Side-chain changes in a nanobody against a bacterial nucleotidyltransferase domain protein

A leucine on the target's N-terminal loop marked one end of the binding site, which continued along a helix bearing an aspartate and several nonpolar residues and reached a strand near the C terminus. The target was a bacterial polymerase beta nucleotidyltransferase domain-containing protein, possibly a single domain of it, and the binder was a nanobody (VHH). All structures and effects reported here were predicted by a structural model and, although plausible, have not been verified by experiment.

Target sequence: MLQVSATDKILFEIVERIRKFLDPERVILFGSRARGSAQPESDFDLLVIKKSDQPRYKRSAPLYTALADLPVEVEVMVYTPDEVREWSQVPQAFITTALREGKVLYEK

Starting nanobody sequence: EVQLVESGGGLVQPGRSLTLSCAASGFTFSLAVMGWYRQAPGKQRELVAAIRLVGTNYADSVKGRFTISRDNAKNSIYLQMNSLRPEDTALYYCAAYDLLTLRLYWGQGTQVTVSS

Predicted complex (target, then binder):
């Protein structure tokens, strides 16, 4: 029988909350959980792609509030589509690595 | 309407390879746990391989020989079957568990026959 892990349930919940709050273009899991090297206590590292007029450092705050009661540590970064295009041409940039090695959990 | 359409089955000699494909539609593909089941005549349907949001699982009988993969851009999963044996002969089904609806969906199956 196909089994749904606790991780699948948590990821589904994270994605659904992000979808409801931001209506993003894309949500990507990266870091150790995407690479398969995560420990049980490892953070969930998420890259969210959504158009925004705010500076990058302000974009994620509402999401932390929306995710606060989950029993896991979630790190969220919000990039715009323009920023993704700009930085995707830099091979060693964080965003390029995240896009290459990440797992797309949602895309409009 | 949910559809899972398998392809790639056939008759092959022992030791050869096949690739099965399953094209999916009608649900949010990236939020589904998917897999391949098989059923030989007179046997119960058994899980062969599963691909989750993160991670994969295989039946012991196919580890090292079969590989499941997922292509979200094409809404498809694949099963690469290497070193095929007569006991791999079965009707192979694509299955999807949609985490949004909590429903399990099945394809119609594709026959794999391994014989001399």
């Amino acid at each position: 029988m196909l089994q749904v892990s606790a991780t699948d349930k948590i990821l589904f919940e994270i994605v659904e909350r992000i979808r409801k709050f931001l209506d993003p273009e894309r949500v990507i899991l990266f870091g150790s959980r995407a690479r398969g090297s995560a420990q049980p206590e490892s953070d969930f590292d998420l890259l969210v792609i959504k158009k925004s007029d705010q500076p990058r450092y302000k974009r994620s705050a509402p999401l932390y509030t929306a995710l606060a009661d989950l029993p896991v540590e979630v790190e969220v970064m919000v990039y715009t589509p323009d920023e993704v295009r700009e930085w995707s041409q830099v091979p060693q940039a964080f965003i390029t690595t995240a896009l290459r090695e990440g797992k797309v959990l949602y895309e409009k | 309407e949910v559809q899972l359409v398998e392809s790639g089955g056939g008759l092959v000699q022992p030791g050869r390879s096949l690739t099965l494909s399953c094209a999916a539609s009608g649900f949010t593909f990236s939020l589904a746990v998917m897999g391949w089941y098989r059923q030989a005549p007179g046997k119960q349907r058994e899980l062969v391989a599963a691909i989750r949001l993160v991670g994969t699982n295989y039946a012991d009988s196919v580890k090292g020989r079969f590989t499941i993969s997922r292509d979200n851009a094409k809404n498809s999963i694949y099963l690469q079957m290497n070193s095929l044996r007569p006991e791999d002969t079965a009707l192979y089904y694509c299955a999807a568990y949609d985490l949004l609806t909590l429903r399990l969906y099945w394809g119609q199956g594709t026959q794999v026959t391994v014989s001399s």

Residues were numbered sequentially along each chain, without an antibody numbering scheme. In the starting complex, the binder's V33 and Y37 met the target's N-terminal leucine, L2, while its Y97 and L99 lay against target V4. Binder L31, L99 and L100 gathered around F12 of the target helix, binder R52 and L53 engaged target D8, and binder S30 hydrogen-bonded to the backbone of target L105. Each variant was made from and compared with the template, meaning the best design up to that point.

Predicted binding deteriorated after V33→F in CDR1. The valine had rested against target L2, whereas the phenylalanine variant could not be placed on the target with confidence. The ring may have been too large for the space beside the N-terminal loop.

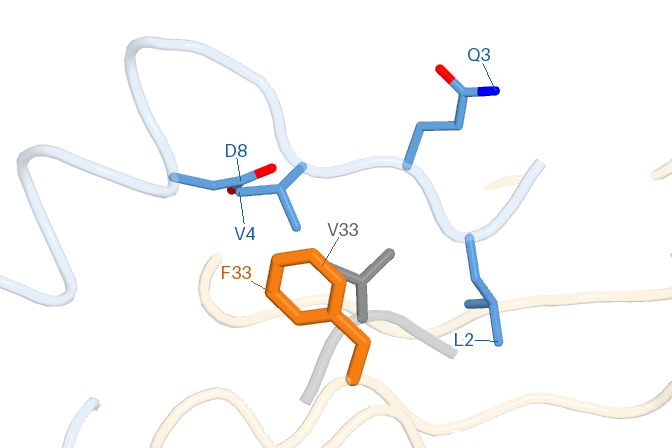
V33→F beside target L2, Q3, V4 and D8, with the old side chain in gray, the new one in orange and target residues in blue. Only one of the repeated predictions is pictured each time, with dashes for its possible hydrogen bonds; the text goes by what most predictions agree on, which may be fewer bonds.

Computationally, the binder carrying A50→L in CDR2 bound comparably to the template. Alanine had only grazed target L2, and leucine packed against it. Binder V33, V54 and Y97 also gained contacts with target D8, L29 and L2, respectively, but the added packing brought no clear benefit and the change was not kept.

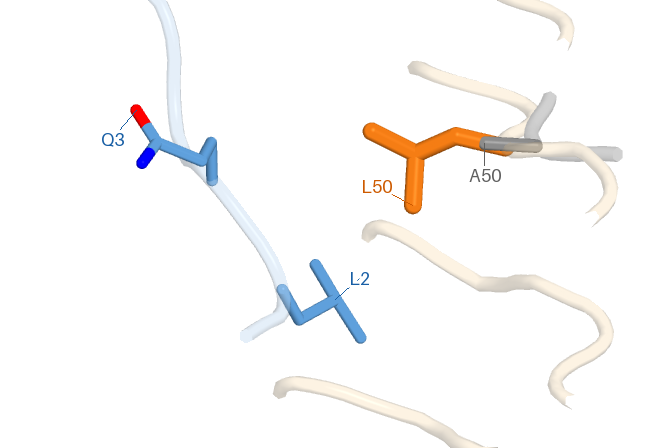
A50→L with target L2 and Q3.

The L53→H variant, altered in CDR2, was predicted to bind worse. Leucine had packed against target D8 and L11 while its backbone hydrogen-bonded to D8. Histidine yielded no reliable arrangement of the complex, possibly because a polar ring is a poor partner for the nonpolar side chain of target L11.

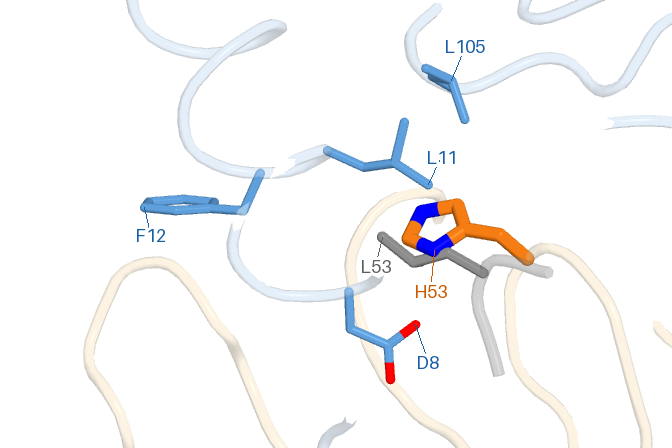
L53→H with target D8, L11, F12 and L105.

Modelled binding remained comparable after L104→Y in CDR3. The leucine had scarcely reached target L2, while tyrosine lay against target M1 and L2 and hydrogen-bonded to the L2 backbone. A new hydrogen bond often just replaces one made to water, which may explain why this one added little. The template stayed the same.

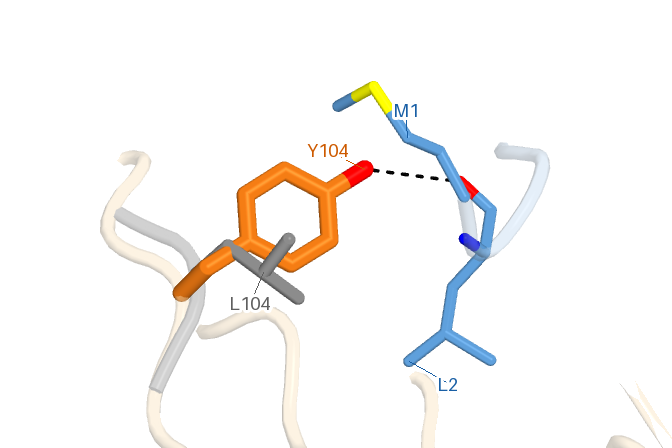
L104→Y with target M1 and L2.

The binder carrying Y97→L in CDR3 compared favorably with the template in computed binding. Tyrosine had packed only on target V4, whereas leucine spanned L2, Q3 and V4. Binder L47 also came against target L2, although V33 lost its packing there, Y37 lost a hydrogen bond to target M1, and L53 no longer packed on target D8. The branched aliphatic side chain probably followed the contour of the loop better than a flat ring. This variant became the template.

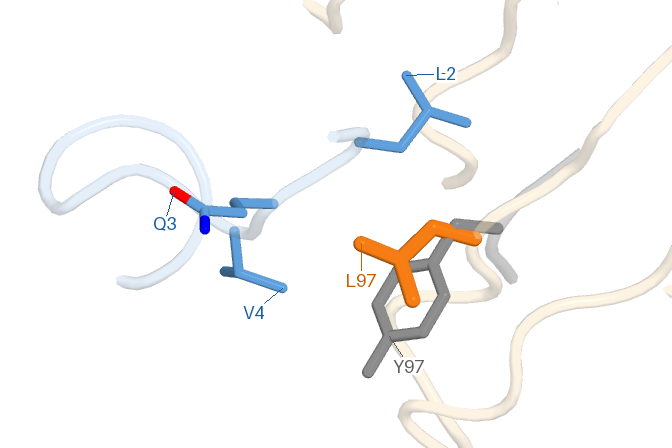
Y97→L with target L2, Q3 and V4.

The L53→R variant was expected to bind worse than this template. Leucine had rested on target L11, and with arginine the model found no dependable binding geometry. As with histidine, the likely cost was a polar group, here a charged one, facing a hydrophobic part of the helix.

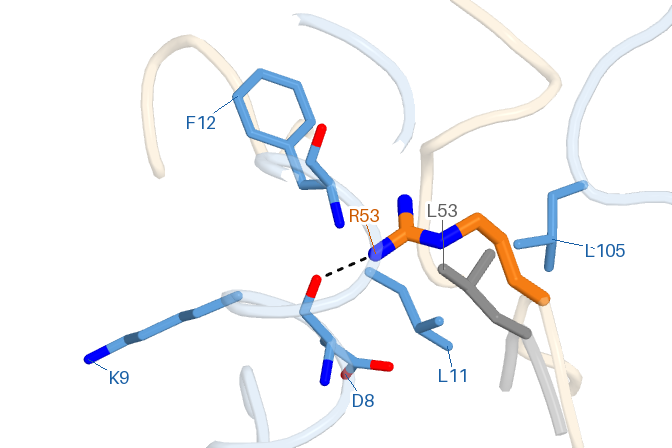
L53→R with target D8, K9, L11, F12 and L105.

After S30→R in CDR1, predicted binding remained comparable. Arginine preserved the hydrogen bond to the backbone of target L105 and added packing on target Y106, while neighboring binder L31 lost its contact with target V15. The gain and loss may have offset each other, and serine was retained.

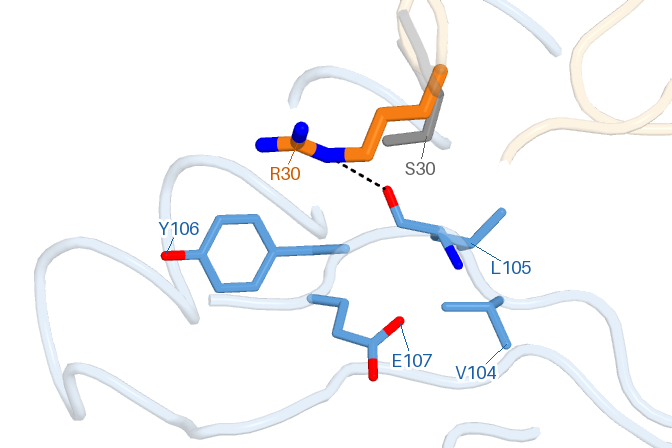
S30→R with target V104, L105, Y106 and E107.

In the model, the binder carrying L53→I bound comparably to the template. Isoleucine kept the contact with target L11 and added one with D8. Elsewhere, binder V33 regained target L2, and binder R52 lost a hydrogen bond to the backbone of target Q3. Together with the histidine and arginine variants, this suggested that aliphatic character mattered more than exact branching at position 53. Leucine stayed in place.

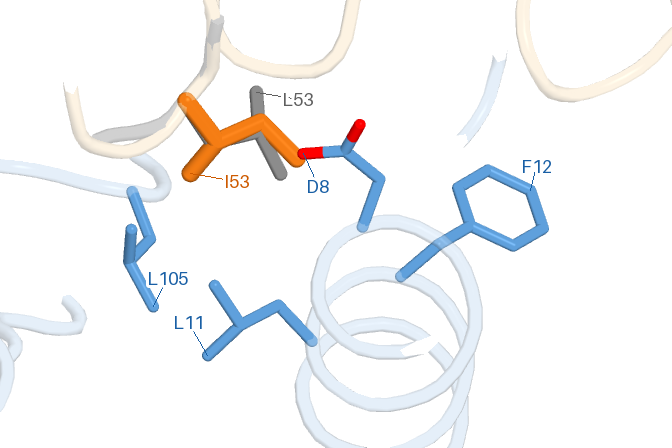
L53→I with target D8, L11, F12 and L105.

The A95→W variant, at the base of CDR3, was predicted to bind far worse. Alanine had made only marginal contact with target L2, and tryptophan left the model without a credible complex. The large indole may have taken space needed by the target's leucine or disturbed the nanobody's own packing.

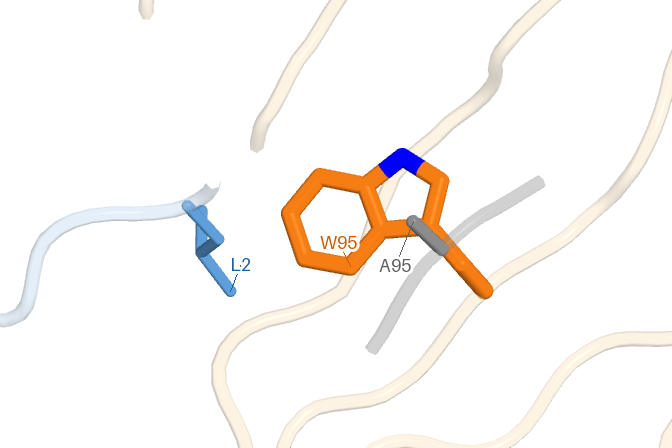
A95→W with target L2.

Computed binding after L99→F in CDR3 remained comparable. Both side chains packed against target V4, D8 and F12, and binder V33 picked up a contact with target L2. The position appeared to accept either hydrophobic residue, and the template kept its leucine.

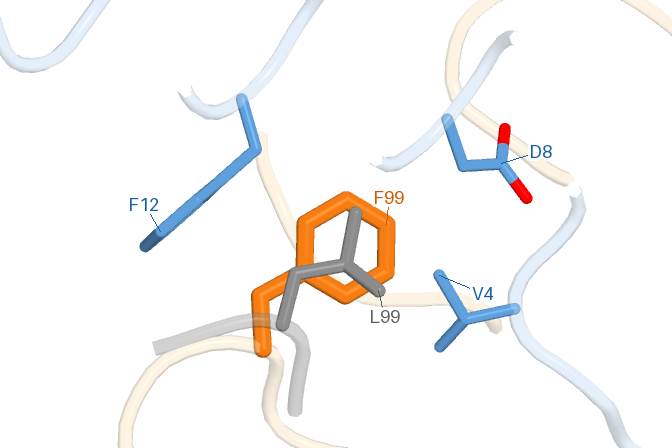
L99→F with target V4, D8 and F12.

Computationally, the binder carrying L100→F, one residue further along CDR3, bound more favorably than the template. Leucine had touched target F12 alone, while phenylalanine also reached E16, one helical turn away. The broader ring probably covered more of the helix and offered F12 an aromatic partner. The change was carried forward alongside Y97→L.

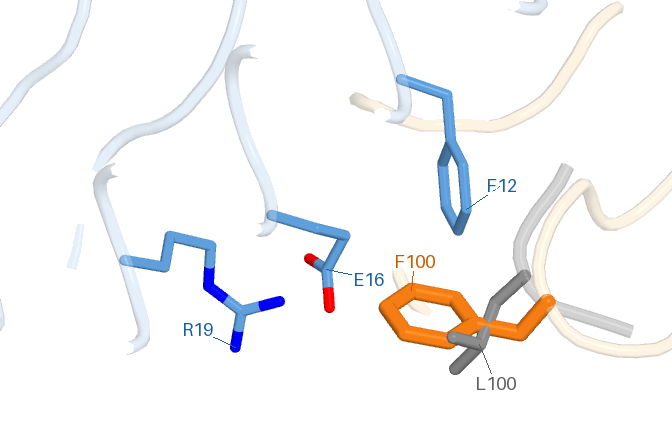
L100→F with target F12, E16 and R19.

The L99→Q variant bound worse in the prediction. Glutamine contacted target V4 and F12, just as leucine did in the template, so the contacts alone did not explain the decline. A plausible cause was the cost of removing water from an amide and setting it between two nonpolar side chains.

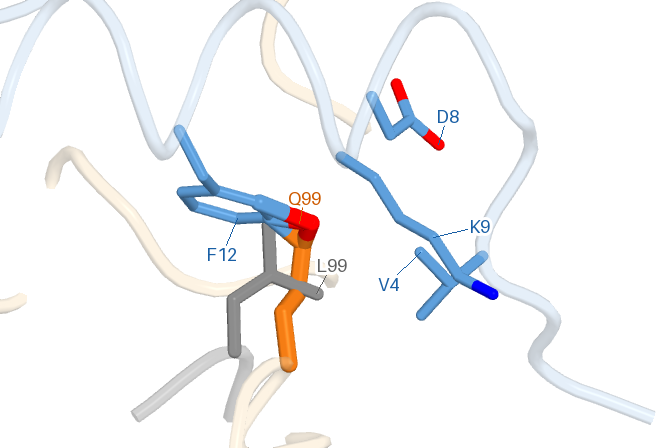
L99→Q with target V4, D8, K9 and F12.

Predicted binding remained comparable after R52→S in CDR2. Arginine had packed on target D8, formed a salt bridge with it and hydrogen-bonded to the backbone of target Q3. Serine replaced these with a hydrogen bond to D8, and the backbone of binder L53 regained its own bond to that aspartate, while binder L31 lost contact with target V15. The salt bridge therefore seemed dispensable, although the change was not adopted.

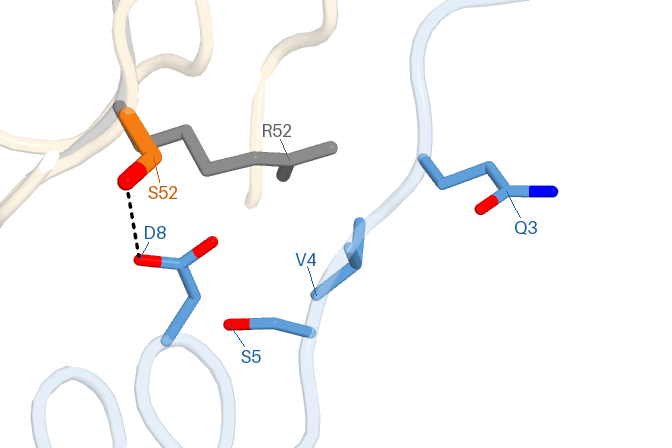
R52→S with target Q3, V4, S5 and D8.

The binder carrying V33→A was computed to bind far less favorably than the template. Valine had only brushed target L2, Q3 and D8, yet with alanine no well-defined complex emerged. Such light contacts did not account for so large a loss. Since phenylalanine had also fared poorly, a side chain of about valine's size may have been needed to fill the space or support the neighboring binder loops.

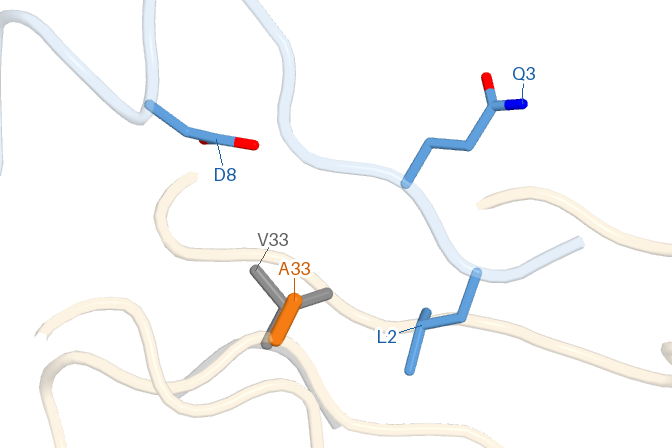
V33→A with target L2, Q3 and D8.

The L97→F variant was predicted to bind worse. Packing across target L2, Q3 and V4 shrank to V4 alone, the pattern seen earlier with tyrosine. Binder R52 also lost its hydrogen bond to target Q3, while the backbone of binder L53 gained one to target D8. The resemblance between the two aromatic residues implicated the ring itself more than the tyrosine hydroxyl.

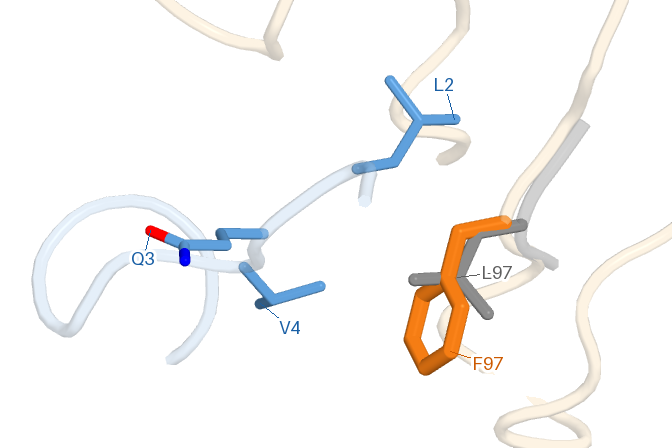
L97→F with target L2, Q3 and V4.

Modelled binding improved greatly after R52→G. Glycine gave up the salt bridge to target D8 and the hydrogen bond to target Q3, retaining only slight contact with D8. Meanwhile, the backbone of binder L53 hydrogen-bonded to D8, and binder S30 packed on target L105. The serine variant had also formed that backbone bond, so it could not be the whole explanation. Having no side chain, and greater backbone freedom, may have let CDR2 settle more comfortably against the helix. This variant became the template.

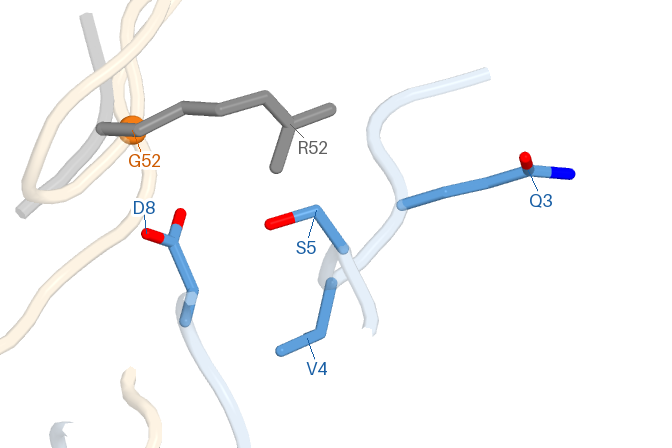
R52→G with target Q3, V4, S5 and D8.

Computationally, the binder carrying G52→N bound less favorably than the glycine template. Asparagine packed against target D8 and hydrogen-bonded to it, where glycine had hardly touched it, and binder V54 gained a contact with target T7. The decline despite these additions supported the inference that room or flexibility at position 52 was worth more than side-chain contact with the aspartate.

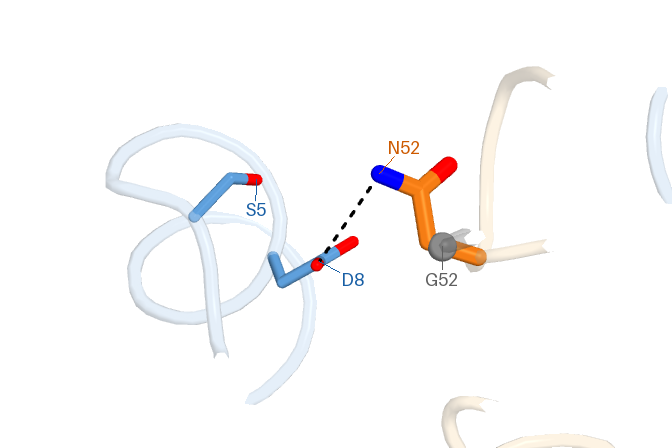
G52→N with target S5 and D8.

The A96→M variant, in CDR3, was expected to bind far worse. Neither residue did more than graze target L2, and the only new contact was between binder V54 and target K103, so the interface offered no direct explanation. The longer side chain may have disrupted packing within the nanobody at the base of the loop.

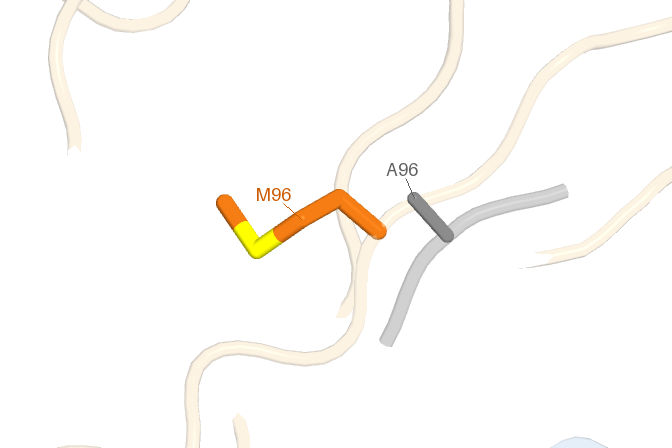
A96→M, with no target residue near enough to be drawn.

Predicted binding deteriorated sharply after G35→H in CDR1. Glycine had lain just within reach of target L2, and histidine made no consistent contact with the target. Binder Y37 lost its hydrogen bond to the L2 backbone, binder L47 lost its packing on L2, and binder L97 lost target Q3. These losses suggested that the added ring displaced the N-terminal loop.

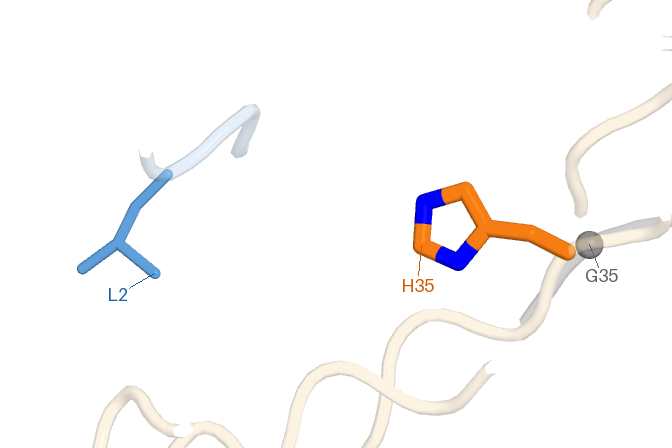
G35→H with target L2.

The best design overall combined Y97→L, L100→F and R52→G. It was predicted to bind far better than the starting nanobody, and its interface was modelled with moderate confidence.

Final nanobody sequence: EVQLVESGGGLVQPGRSLTLSCAASGFTFSLAVMGWYRQAPGKQRELVAAIGLVGTNYADSVKGRFTISRDNAKNSIYLQMNSLRPEDTALYYCAALDLFTLRLYWGQGTQVTVSS

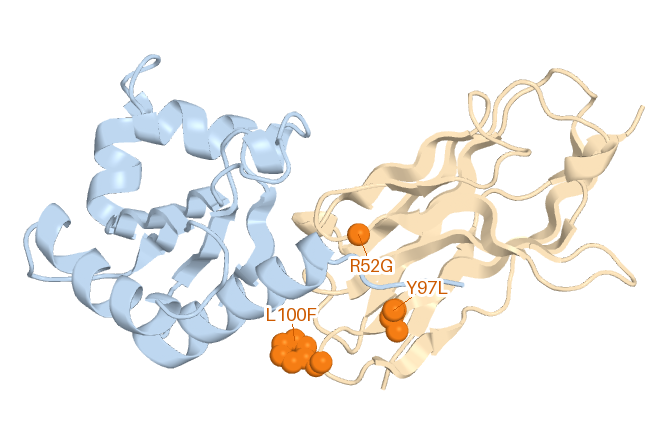
The whole final complex, with the target in pale blue, the binder in pale orange and the side chains that differ from the start as orange spheres.

Taken together, the predictions favored a binder that lined the target's N-terminal loop with hydrophobic side chains while leaving room for L2. Binder Y37 and L47, both in the framework, held that leucine, and position 97 did better with leucine than with either aromatic residue tried. Nearby, the model preferred valine at binder position 33 to both alanine and phenylalanine, and it strongly disfavored the bulky replacements tried for G35, A95 and A96, even though these small residues hardly touched the target.

Along the helix, the predictions favored nonpolar cover for target F12, supplied by binder L31, leucine or phenylalanine at 99, and phenylalanine at 100. Target L11 was best matched by leucine or isoleucine at binder position 53, and the polar replacements tried at 53 and 99 were changes to avoid. For target D8, the preferred arrangement was glycine at binder position 52 with a hydrogen bond from the adjacent backbone, ahead of a salt bridge or a side-chain hydrogen bond. Binder S30 and N72 completed the interface through hydrogen bonds to the backbone of target L105 and V104, respectively, while larger side chains at binder positions 30, 50 and 104 added contacts without a clear predicted gain.